Researcher: The target is a Fic/DOC family protein from Bifidobacterium, possibly a single domain of it: MLDTELVLEGEFVPSDGPARDIFAAKGVGDGMDYVRRWAQEHAPLNVDLIKRLHEVTTLDAQPVMRGQFRPYGYIARITATTVKTADPLEIYEDVEALIESLRSSTAHTILKAAGFHTFFENIHPFADGNGRTGRQLLNLMLLEAGYPPVAIKHDAGRNYSRSLEQWQIHDNAHPFLKILESSI

The starting design is a 71-residue minibinder: MSESSKERRELASDFFEFLDGGKVDIDELKELKKKYKGNRIVKRVLVFVYEAVDDESDSKDEIEDIIKEFE

Predicted structure:
């Protein structure tokens, strides 16, 4: 019998094992509750919102790391490529610039959301939980625009291609919306 | 600001400006590839555009060729 009740009610974070998975699951649920509320309220997308989403959703992380960008000296580099994640000293400004580029764009919401997701993951602002936070931010943008939330990393490749082509060439977003509604 | 940060911000701005055009413009994609050659994020952007274009579009084959030439 797991100590699920103690973990959900507890003031401590397990270091590993099945109890940590329970903290992660609760954090995902709590993050999505905030995302739904922020979408309804049309909360402005900014650095504070991103940090708070990470803080809420990463219950499986150490408290000192929640809601905090990578500290100076923390290297998050994939050595097999020429692409670097953001320098910790520049994360804040890189995220702000990304948000401004998104805000200035007049493109269709779904394209903007996909682009933001790609660049957010490249910046890699947090020590952990970037994927989770990025996906929840994607869902924030979708929900605010009236689309259902989706799990983008599920296999939507060819369906994405067809639906976006319909939108771009024929000015018809309906197939894209149907694909998002069917992707769970 | 480091050169890496400058490139990242410029790429994001260029990509969103490309999206604002509303149509896939192969010449613009070639310019993006040329400007950012060697940047792994450019390949991800090109793959995203590739997935976004109809499988039967004439542009699909050209985008795929651009992606293959990236590395």
């Amino acid at each position: 019998m797991l100590d699920t009740e103690l973990v959900l009610e507890g003031e401590f974070v397990p270091s590993d094992g099945p109890a940590r998975d329970i903290f992660a699951a609760k954090g995902v649920g709590d993050g999505m509750d905030y995302v739904r509320r922020w979408a309804q309220e049309h909360a402005p997308l900014n650095v504070d919102l991103i940090k708070r989403l990470h803080e809420v959703t990463t219950l499986d992380a150490q408290p000192v790391m929640r809601g905090q960008f990578r500290p100076y000296g923390y290297i998050a580099r994939i050595t097999a490529t020429t692409v670097k994640t953001a320098d910790p000293l520049e994360i804040y400004e890189d995220v702000e610039a990304l948000i401004e580029s998104l805000r200035s764009s007049t493109a269709h919401t779904i394209l903007k959301a996909a682009g933001f997701h790609t660049f957010f993951e490249n910046i890699h602002p947090f020590a952990d939980g970037n994927g989770r936070t990025g996906r929840q931010l994607l869902n924030l943008m979708l929900l605010e625009a009236g689309y259902p939330p989706v799990a983008i990393k599920h296999d939507a490749g060819r369906n994405y291609s067809r639906s976006l082509e319909q939108w771009q060439i024929h000015d018809n977003a309906h197939p894209f919306l149907k694909i998002l509604e069917s992707s769970i | 600001m480091s050169e890496s940060s400058k490139e990242r911000r410029e790429l994001a701005s260029d990509f969103f400006e490309f999206l604002d055009g509303g149509k896939v413009d192969i010449d613009e994609l070639k310019e993006l590839k040329k400007k950012y050659k060697g940047n792994r994020i450019v390949k991800r952007v090109l793959v995203f555009v590739y997935e976004a274009v109809d499988d039967e579009s004439d542009s699909k084959d050209e985008i795929e060729d651009i992606i293959k030439e990236f590395e």

Where does it sit?

Modeller: Its first and third helices lie against a mostly helical surface of the target, where nonpolar residues such as Leu111 and Phe119 are flanked by acidic Glu90 and Asp94 and by the loop from Ser105 to Ala107. All structures and binding outcomes here are computed, not measured.

Researcher: Does the binder gain or lose affinity with isoleucine in place of Leu32?

Modeller: It is predicted to gain, and this becomes the working design. Neither residue makes steady contact with the target from the second helix. The binder shifts position, but the contacts don't explain the gain.

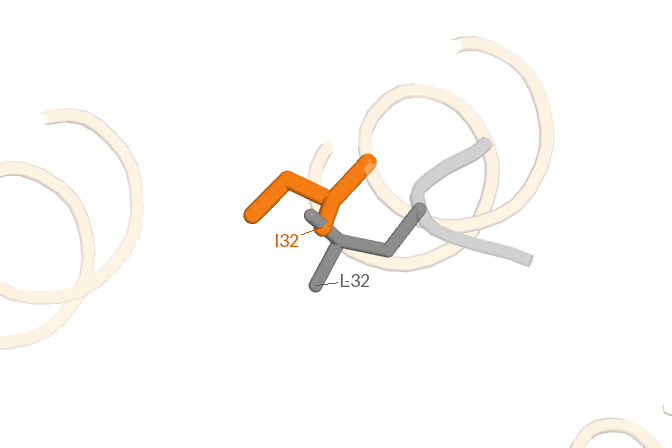
Isoleucine in place of Leu32, with no target residue near enough to draw; close-ups show old side chains gray, new ones orange and target residues blue. Each close-up shows one of several predicted models, with close polar atoms joined by dashes; a bond that most other predictions lack is treated as absent in the text.

Researcher: Does tyrosine in place of Arg8 improve binding?

Modeller: No, predicted binding is far worse, with no reliable placement. Arg8 forms a salt bridge with the target's Asp94 and hydrogen bonds to Asn122 and the backbone of Lys84 and Thr85. Tyrosine lacks the charge and multiple donors that this network probably needs.

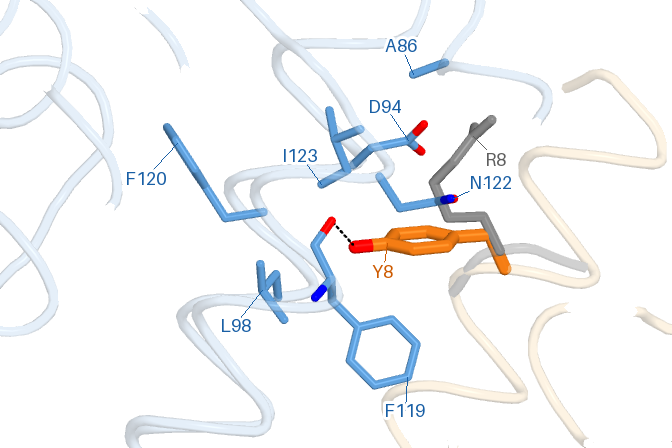
Tyrosine in place of Arg8, with target Ala86, Asp94 and Asn122.

Researcher: Is affinity likely to rise or fall with alanine in place of Ser13, leucine in place of Phe15 and tyrosine in place of Phe48?

Modeller: It is predicted to fall sharply, and the binding position becomes uncertain. Ser13 only grazes the target, whereas Phe15 rests on its Phe119, and Phe48 on its Leu111, Ala114, Phe176 and Ile179. Disturbing either ring could be costly, but the changes can't be separated.

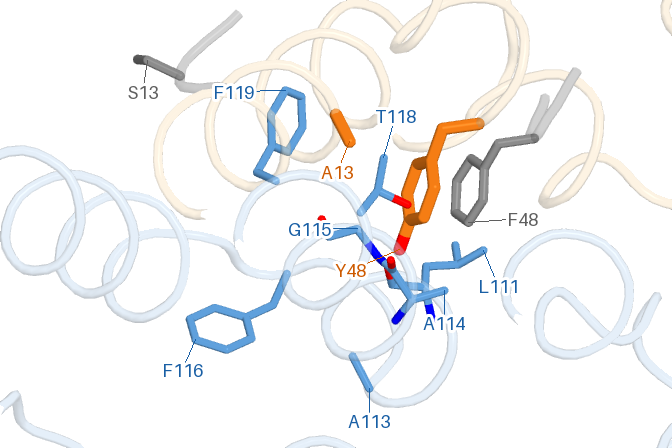
Tyrosine in place of Phe48 and alanine in place of Ser13, overlaid on the earlier pose near target Leu111, Ala114 and Phe119.

Researcher: How does glutamate in place of Phe48 look?

Modeller: Very poor; predicted binding deteriorates and no convincing complex forms. The target patch under this ring is nonpolar, so a carboxylate would presumably give up its water and find no partner.

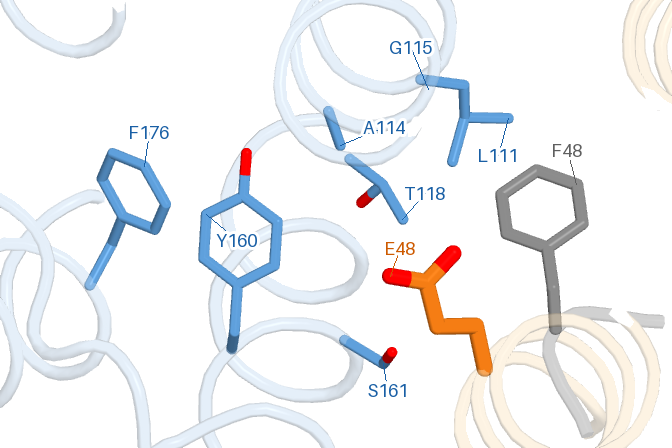
Glutamate in place of Phe48, with target Leu111, Ala114 and Phe176.

Researcher: Is it harmful or helpful to put lysine in place of Arg9, methionine in place of Ala12 and aspartate in place of Arg44?

Modeller: Harmful, by prediction. Lys9 keeps the salt bridge to the target's Asp94 and adds one to Glu93, while Met12 reaches beyond Phe119 to Ala97 and Leu98. But Asp44 loses arginine's contact with target Thr118, the binder shifts, and its Arg8 lets go of Thr85. New contacts need not mean a better design.

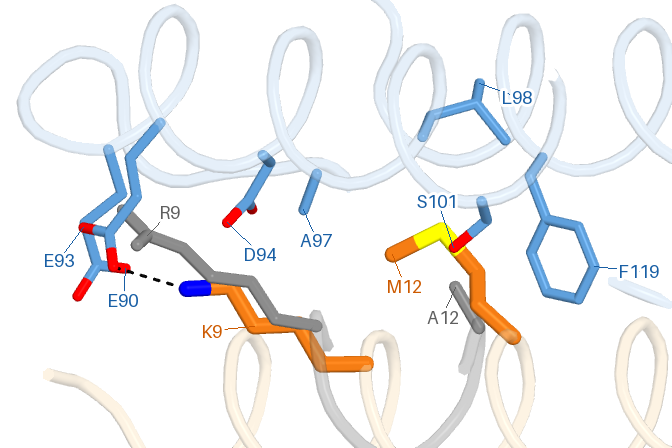
Lysine in place of Arg9 and methionine in place of Ala12, with target Glu93, Asp94, Leu98 and Phe119.

Researcher: Does binding weaken or strengthen with proline in place of Arg9, leucine in place of Phe16 and isoleucine in place of Leu19?

Modeller: It weakens greatly in the prediction, leaving no dependable pose. Arg9 pairs with the target's Asp94, Phe16 fits against Leu102 and its neighbours, and Leu19 covers Leu111. Proline may also disrupt the first helix, though any of these changes could contribute.

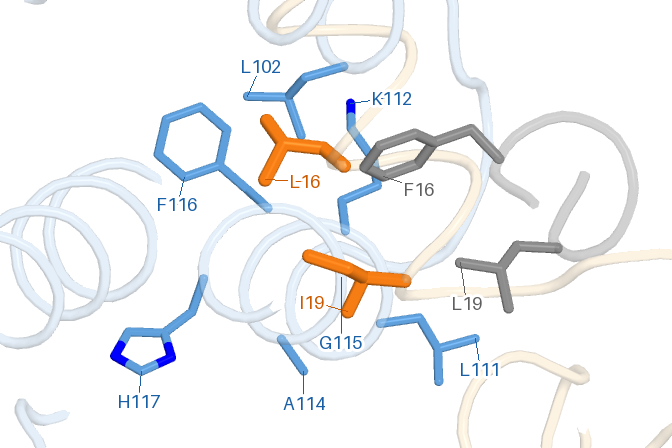
Leucine in place of Phe16 and isoleucine in place of Leu19, overlaid on the earlier pose near target Leu102, Leu111 and Lys112.

Researcher: Is affinity gained or lost with glycine in place of Ala52?

Modeller: Predicted affinity drops a long way. A light touch on the target's Ile179 becomes one on Leu177, and the binder moves, its Lys43 pairing with target Asp171. Glycine may loosen the end of the third helix.

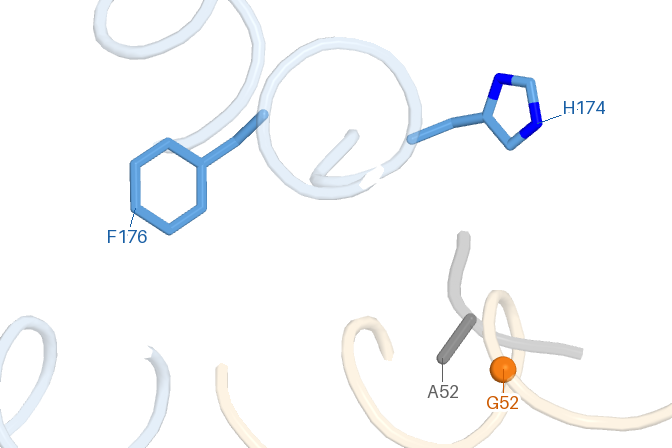
Glycine in place of Ala52, with target His174 and Phe176.

Researcher: Does methionine in place of Phe16 improve binding?

Modeller: No, modelled binding is much worse, and the placement is unreliable. Phe16 nestles among the target's Ser101, Leu102, Ser105, Lys112 and Gly115. Methionine is also nonpolar, so the ring's breadth and rigidity probably matter.

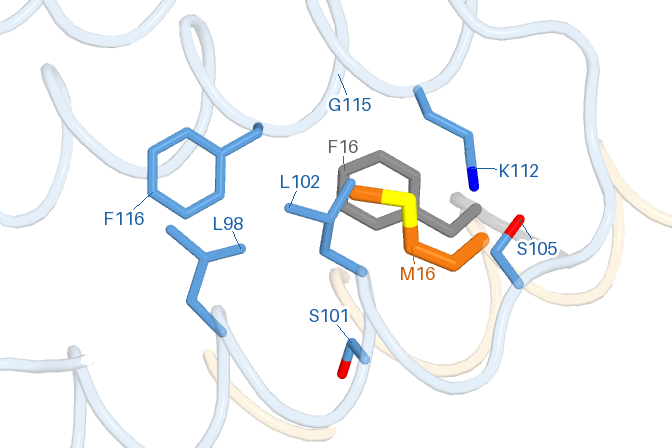
Methionine in place of Phe16, with target Ser101, Leu102, Lys112 and Gly115.

Researcher: Is glutamate in place of Ile41 likely to gain or lose affinity?

Modeller: Likely to lose heavily; the prediction finds no settled position. Ile41 lies against the target's Phe119 and Asn122, and a negative charge probably sits badly beside that aromatic ring.

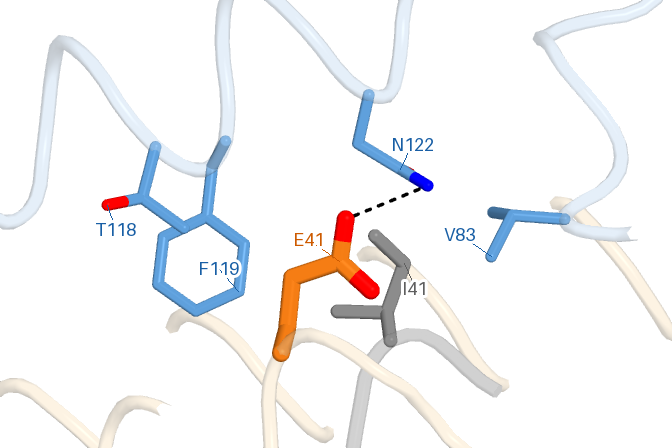
Glutamate in place of Ile41, with target Phe119 and Asn122.

Researcher: How do leucine in place of Arg8, phenylalanine in place of Leu19 and arginine in place of Glu51 look?

Modeller: Very poor, with no credible complex predicted. Leucine can't supply Arg8's polar bonds, while the other changes alter what meets the target's Leu111 and Ile179. Losing Arg8 is a plausible cause, given the tyrosine result, but isn't isolated here.

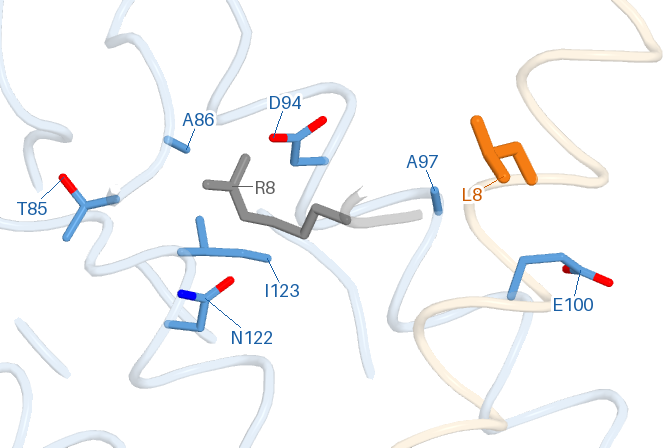
Leucine in place of Arg8, overlaid on the earlier pose near target Thr85, Asp94 and Asn122.

Researcher: Is aspartate in place of Arg44 harmful or helpful by itself?

Modeller: Very harmful to predicted binding, with the pose left in doubt. Arginine's long chain leans on the target's Thr118, and short, oppositely charged aspartate probably can't substitute. The earlier design containing it suffered less, so the accompanying changes may have compensated partly.

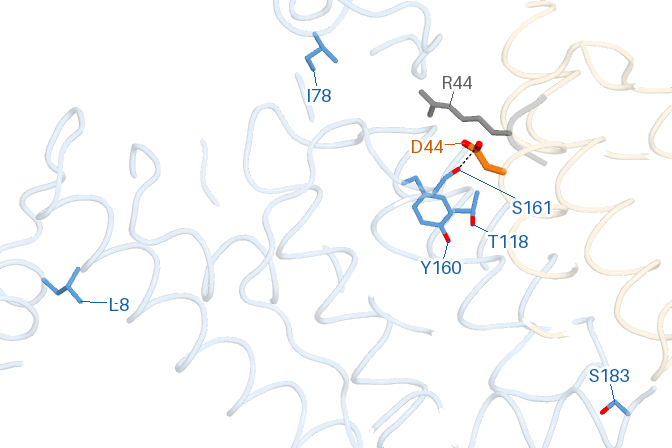
Aspartate in place of Arg44, with target Thr118, Tyr160 and Ser161.

Researcher: Do asparagine in place of Ser2, aspartate in place of Glu51 and proline in place of Val53 weaken or strengthen binding?

Modeller: They greatly weaken predicted binding, and no clear pose emerges. Ser2 hydrogen bonds to the target's Glu90, and Glu51 touches Ile179. Val53 has no lasting contact, though proline could distort its loop. The cause remains open.

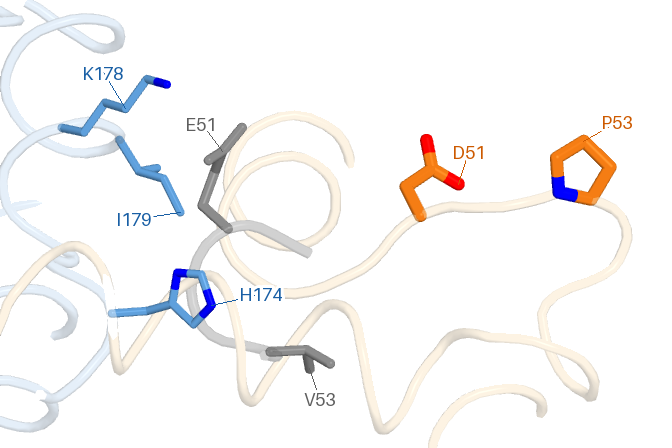
Aspartate in place of Glu51 and proline in place of Val53, overlaid on the earlier pose near target His174, Lys178 and Ile179.

Researcher: Does leucine in place of Val45 gain or lose affinity?

Modeller: It gains predicted affinity and joins Ile32 in the working design. Valine hardly reaches the target's Phe119, whereas leucine sits against both Phe119 and Thr118. The extra length probably fills a gap, outweighing the loss of binder Arg8's hydrogen bond to target Thr85.

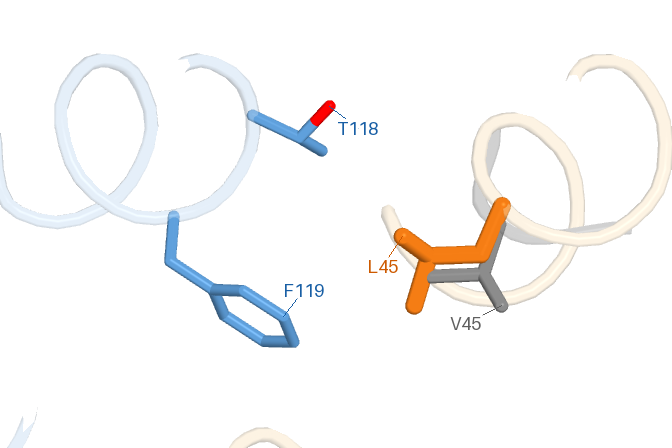
Leucine in place of Val45, with target Thr118 and Phe119 and the old binder overlaid on the new pose.

Researcher: Does binding improve with isoleucine in place of Ala12, isoleucine in place of Leu45 and alanine in place of Phe48?

Modeller: No, it is predicted to be far worse. Ile12 adds contact with the target's Leu98, but Ile45 loses Thr118, Ala48 leaves Leu111 and Ala114, and the binder shifts. The third helix's lost packing may outweigh the addition.

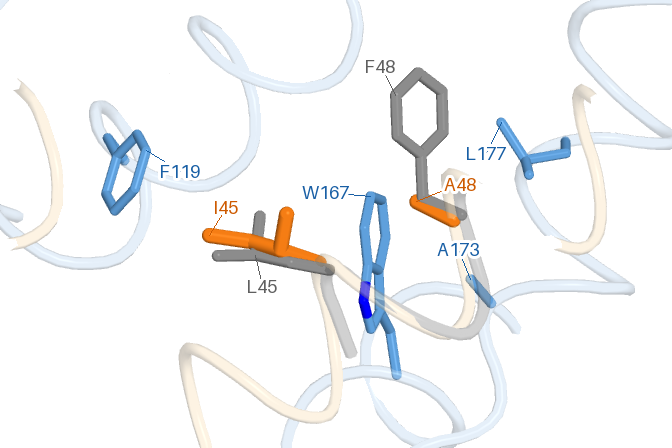
Alanine in place of Phe48 and isoleucine in place of Leu45, with target Phe119, Trp167 and Leu177 and the old binder overlaid on the new pose.

Researcher: Is affinity likely to rise or fall with glutamine in place of Ser4, proline in place of Arg40 and valine in place of Ile41?

Modeller: It is predicted to rise, so the working design takes all three. The binder shifts, Gln4 reaches the target's Lys84, which serine missed, and Pro40 settles on Val83, which arginine only brushed. Val41 keeps the contacts with Phe119 and Asn122. Closer packing on that target loop may help, but no single change earns the credit.

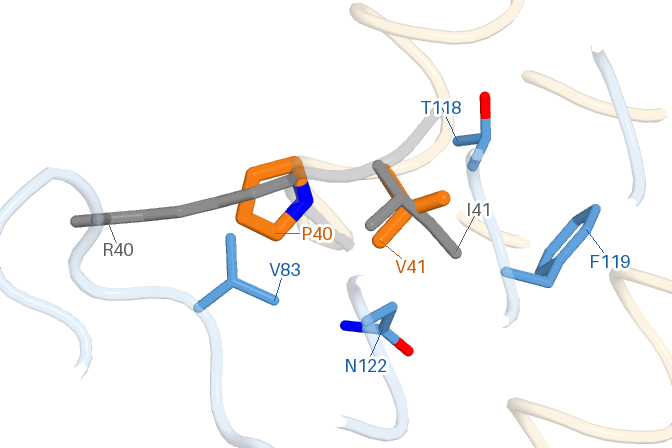
Valine in place of Ile41 and proline in place of Arg40, with target Val83, Phe119 and Asn122 and the old binder overlaid on the new pose.

Researcher: How does aspartate in place of Glu51 look alone?

Modeller: Unremarkable; predicted binding is about unchanged, and the working design keeps glutamate. Glancing contacts with the target's His170 and Leu177 give way to a hydrogen bond with Ser161, which may be worth little if water can serve as well.

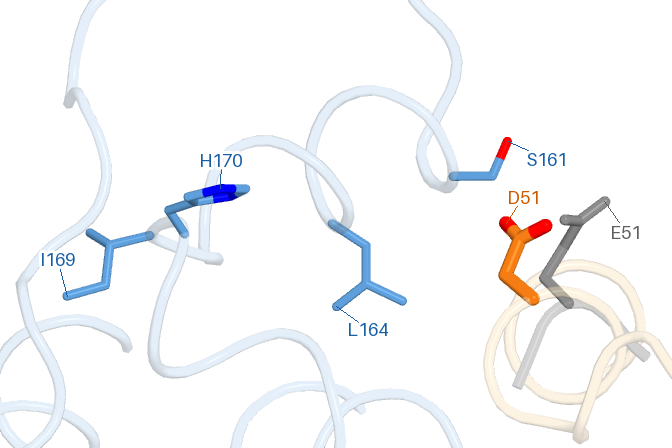
Aspartate in place of Glu51, with target Ser161 and His170.

Researcher: Are phenylalanine in place of Leu19, glutamine in place of Asp20 and tyrosine in place of Ser57 harmful or helpful?

Modeller: Very harmful, the prediction says. Phe19 still meets the target's Leu111, and position 57 stays clear of the interface. But the binder shifts, and Gln20 merely skims the loop where aspartate hydrogen bonds to target Ser105 and the backbone of Thr106 and Ala107.

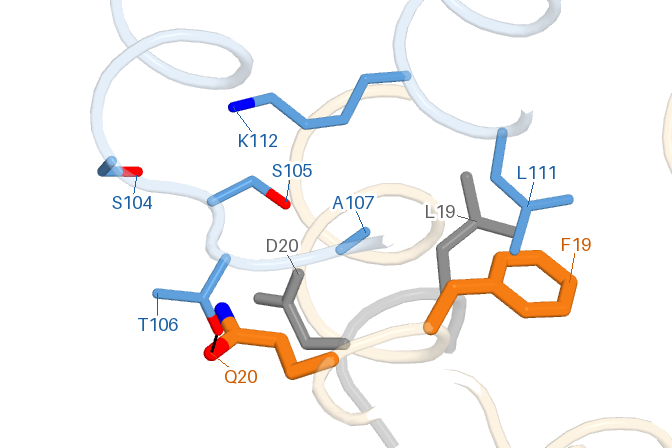
Glutamine in place of Asp20 and phenylalanine in place of Leu19, with target Ser105, Thr106, Ala107 and Leu111.

Researcher: Does glutamine in place of Asp20 alone weaken or strengthen binding?

Modeller: It weakens predicted binding, though less than the trio does. Of those hydrogen bonds, only the one to target Thr106 survives, and added contacts from binder Phe16 don't make up the loss. A short carboxylate apparently fits this loop better than a longer, neutral amide.

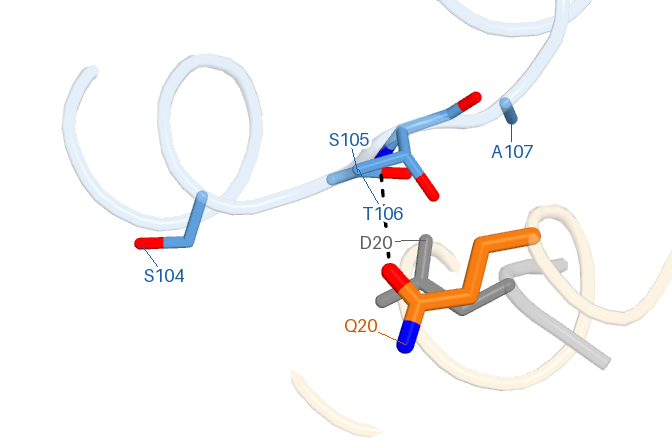
Glutamine in place of Asp20, with target Ser105, Thr106 and Ala107.

Researcher: Which design is best overall?

Modeller: The one carrying Gln4, Ile32, Pro40, Val41 and Leu45. Its predicted binding is far better than the starting design's, and its interface is modelled with confidence: MSEQSKERRELASDFFEFLDGGKVDIDELKEIKKKYKGNPVVKRLLVFVYEAVDDESDSKDEIEDIIKEFE

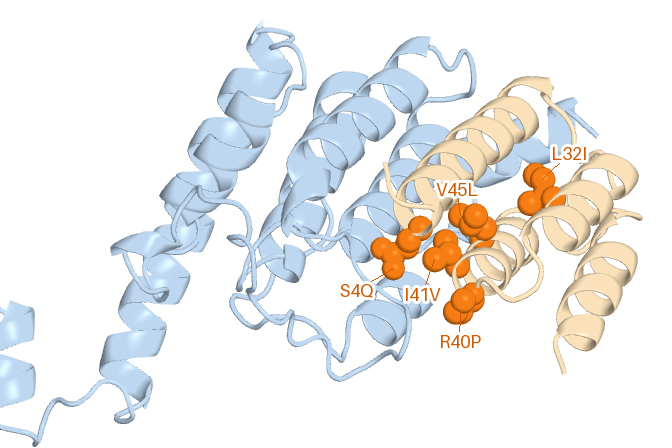
The final complex, with the target pale blue, the binder pale orange and side chains that differ from the start as orange spheres.

Researcher: What does this target want from a binder?

Modeller: The predictions favor a nonpolar centre with polar anchors on either side. On the binder, that means phenylalanine at 16 against target Leu102 and Gly115, phenylalanine at 48, and aliphatic residues at 41 and 45 around target Phe119, with leucine preferred to valine at 45. The anchors are Arg8, pairing with target Asp94, and Asp20, holding the Ser105 loop. Arg44 and Ala52 are worth keeping, while Gln4, Pro40 and Val41 are supported only as a group.

The predictions argue against acidic residues at 41, 44 or 48, glycine at 52, a flexible chain for the ring at 16, and neutral replacements for either anchor.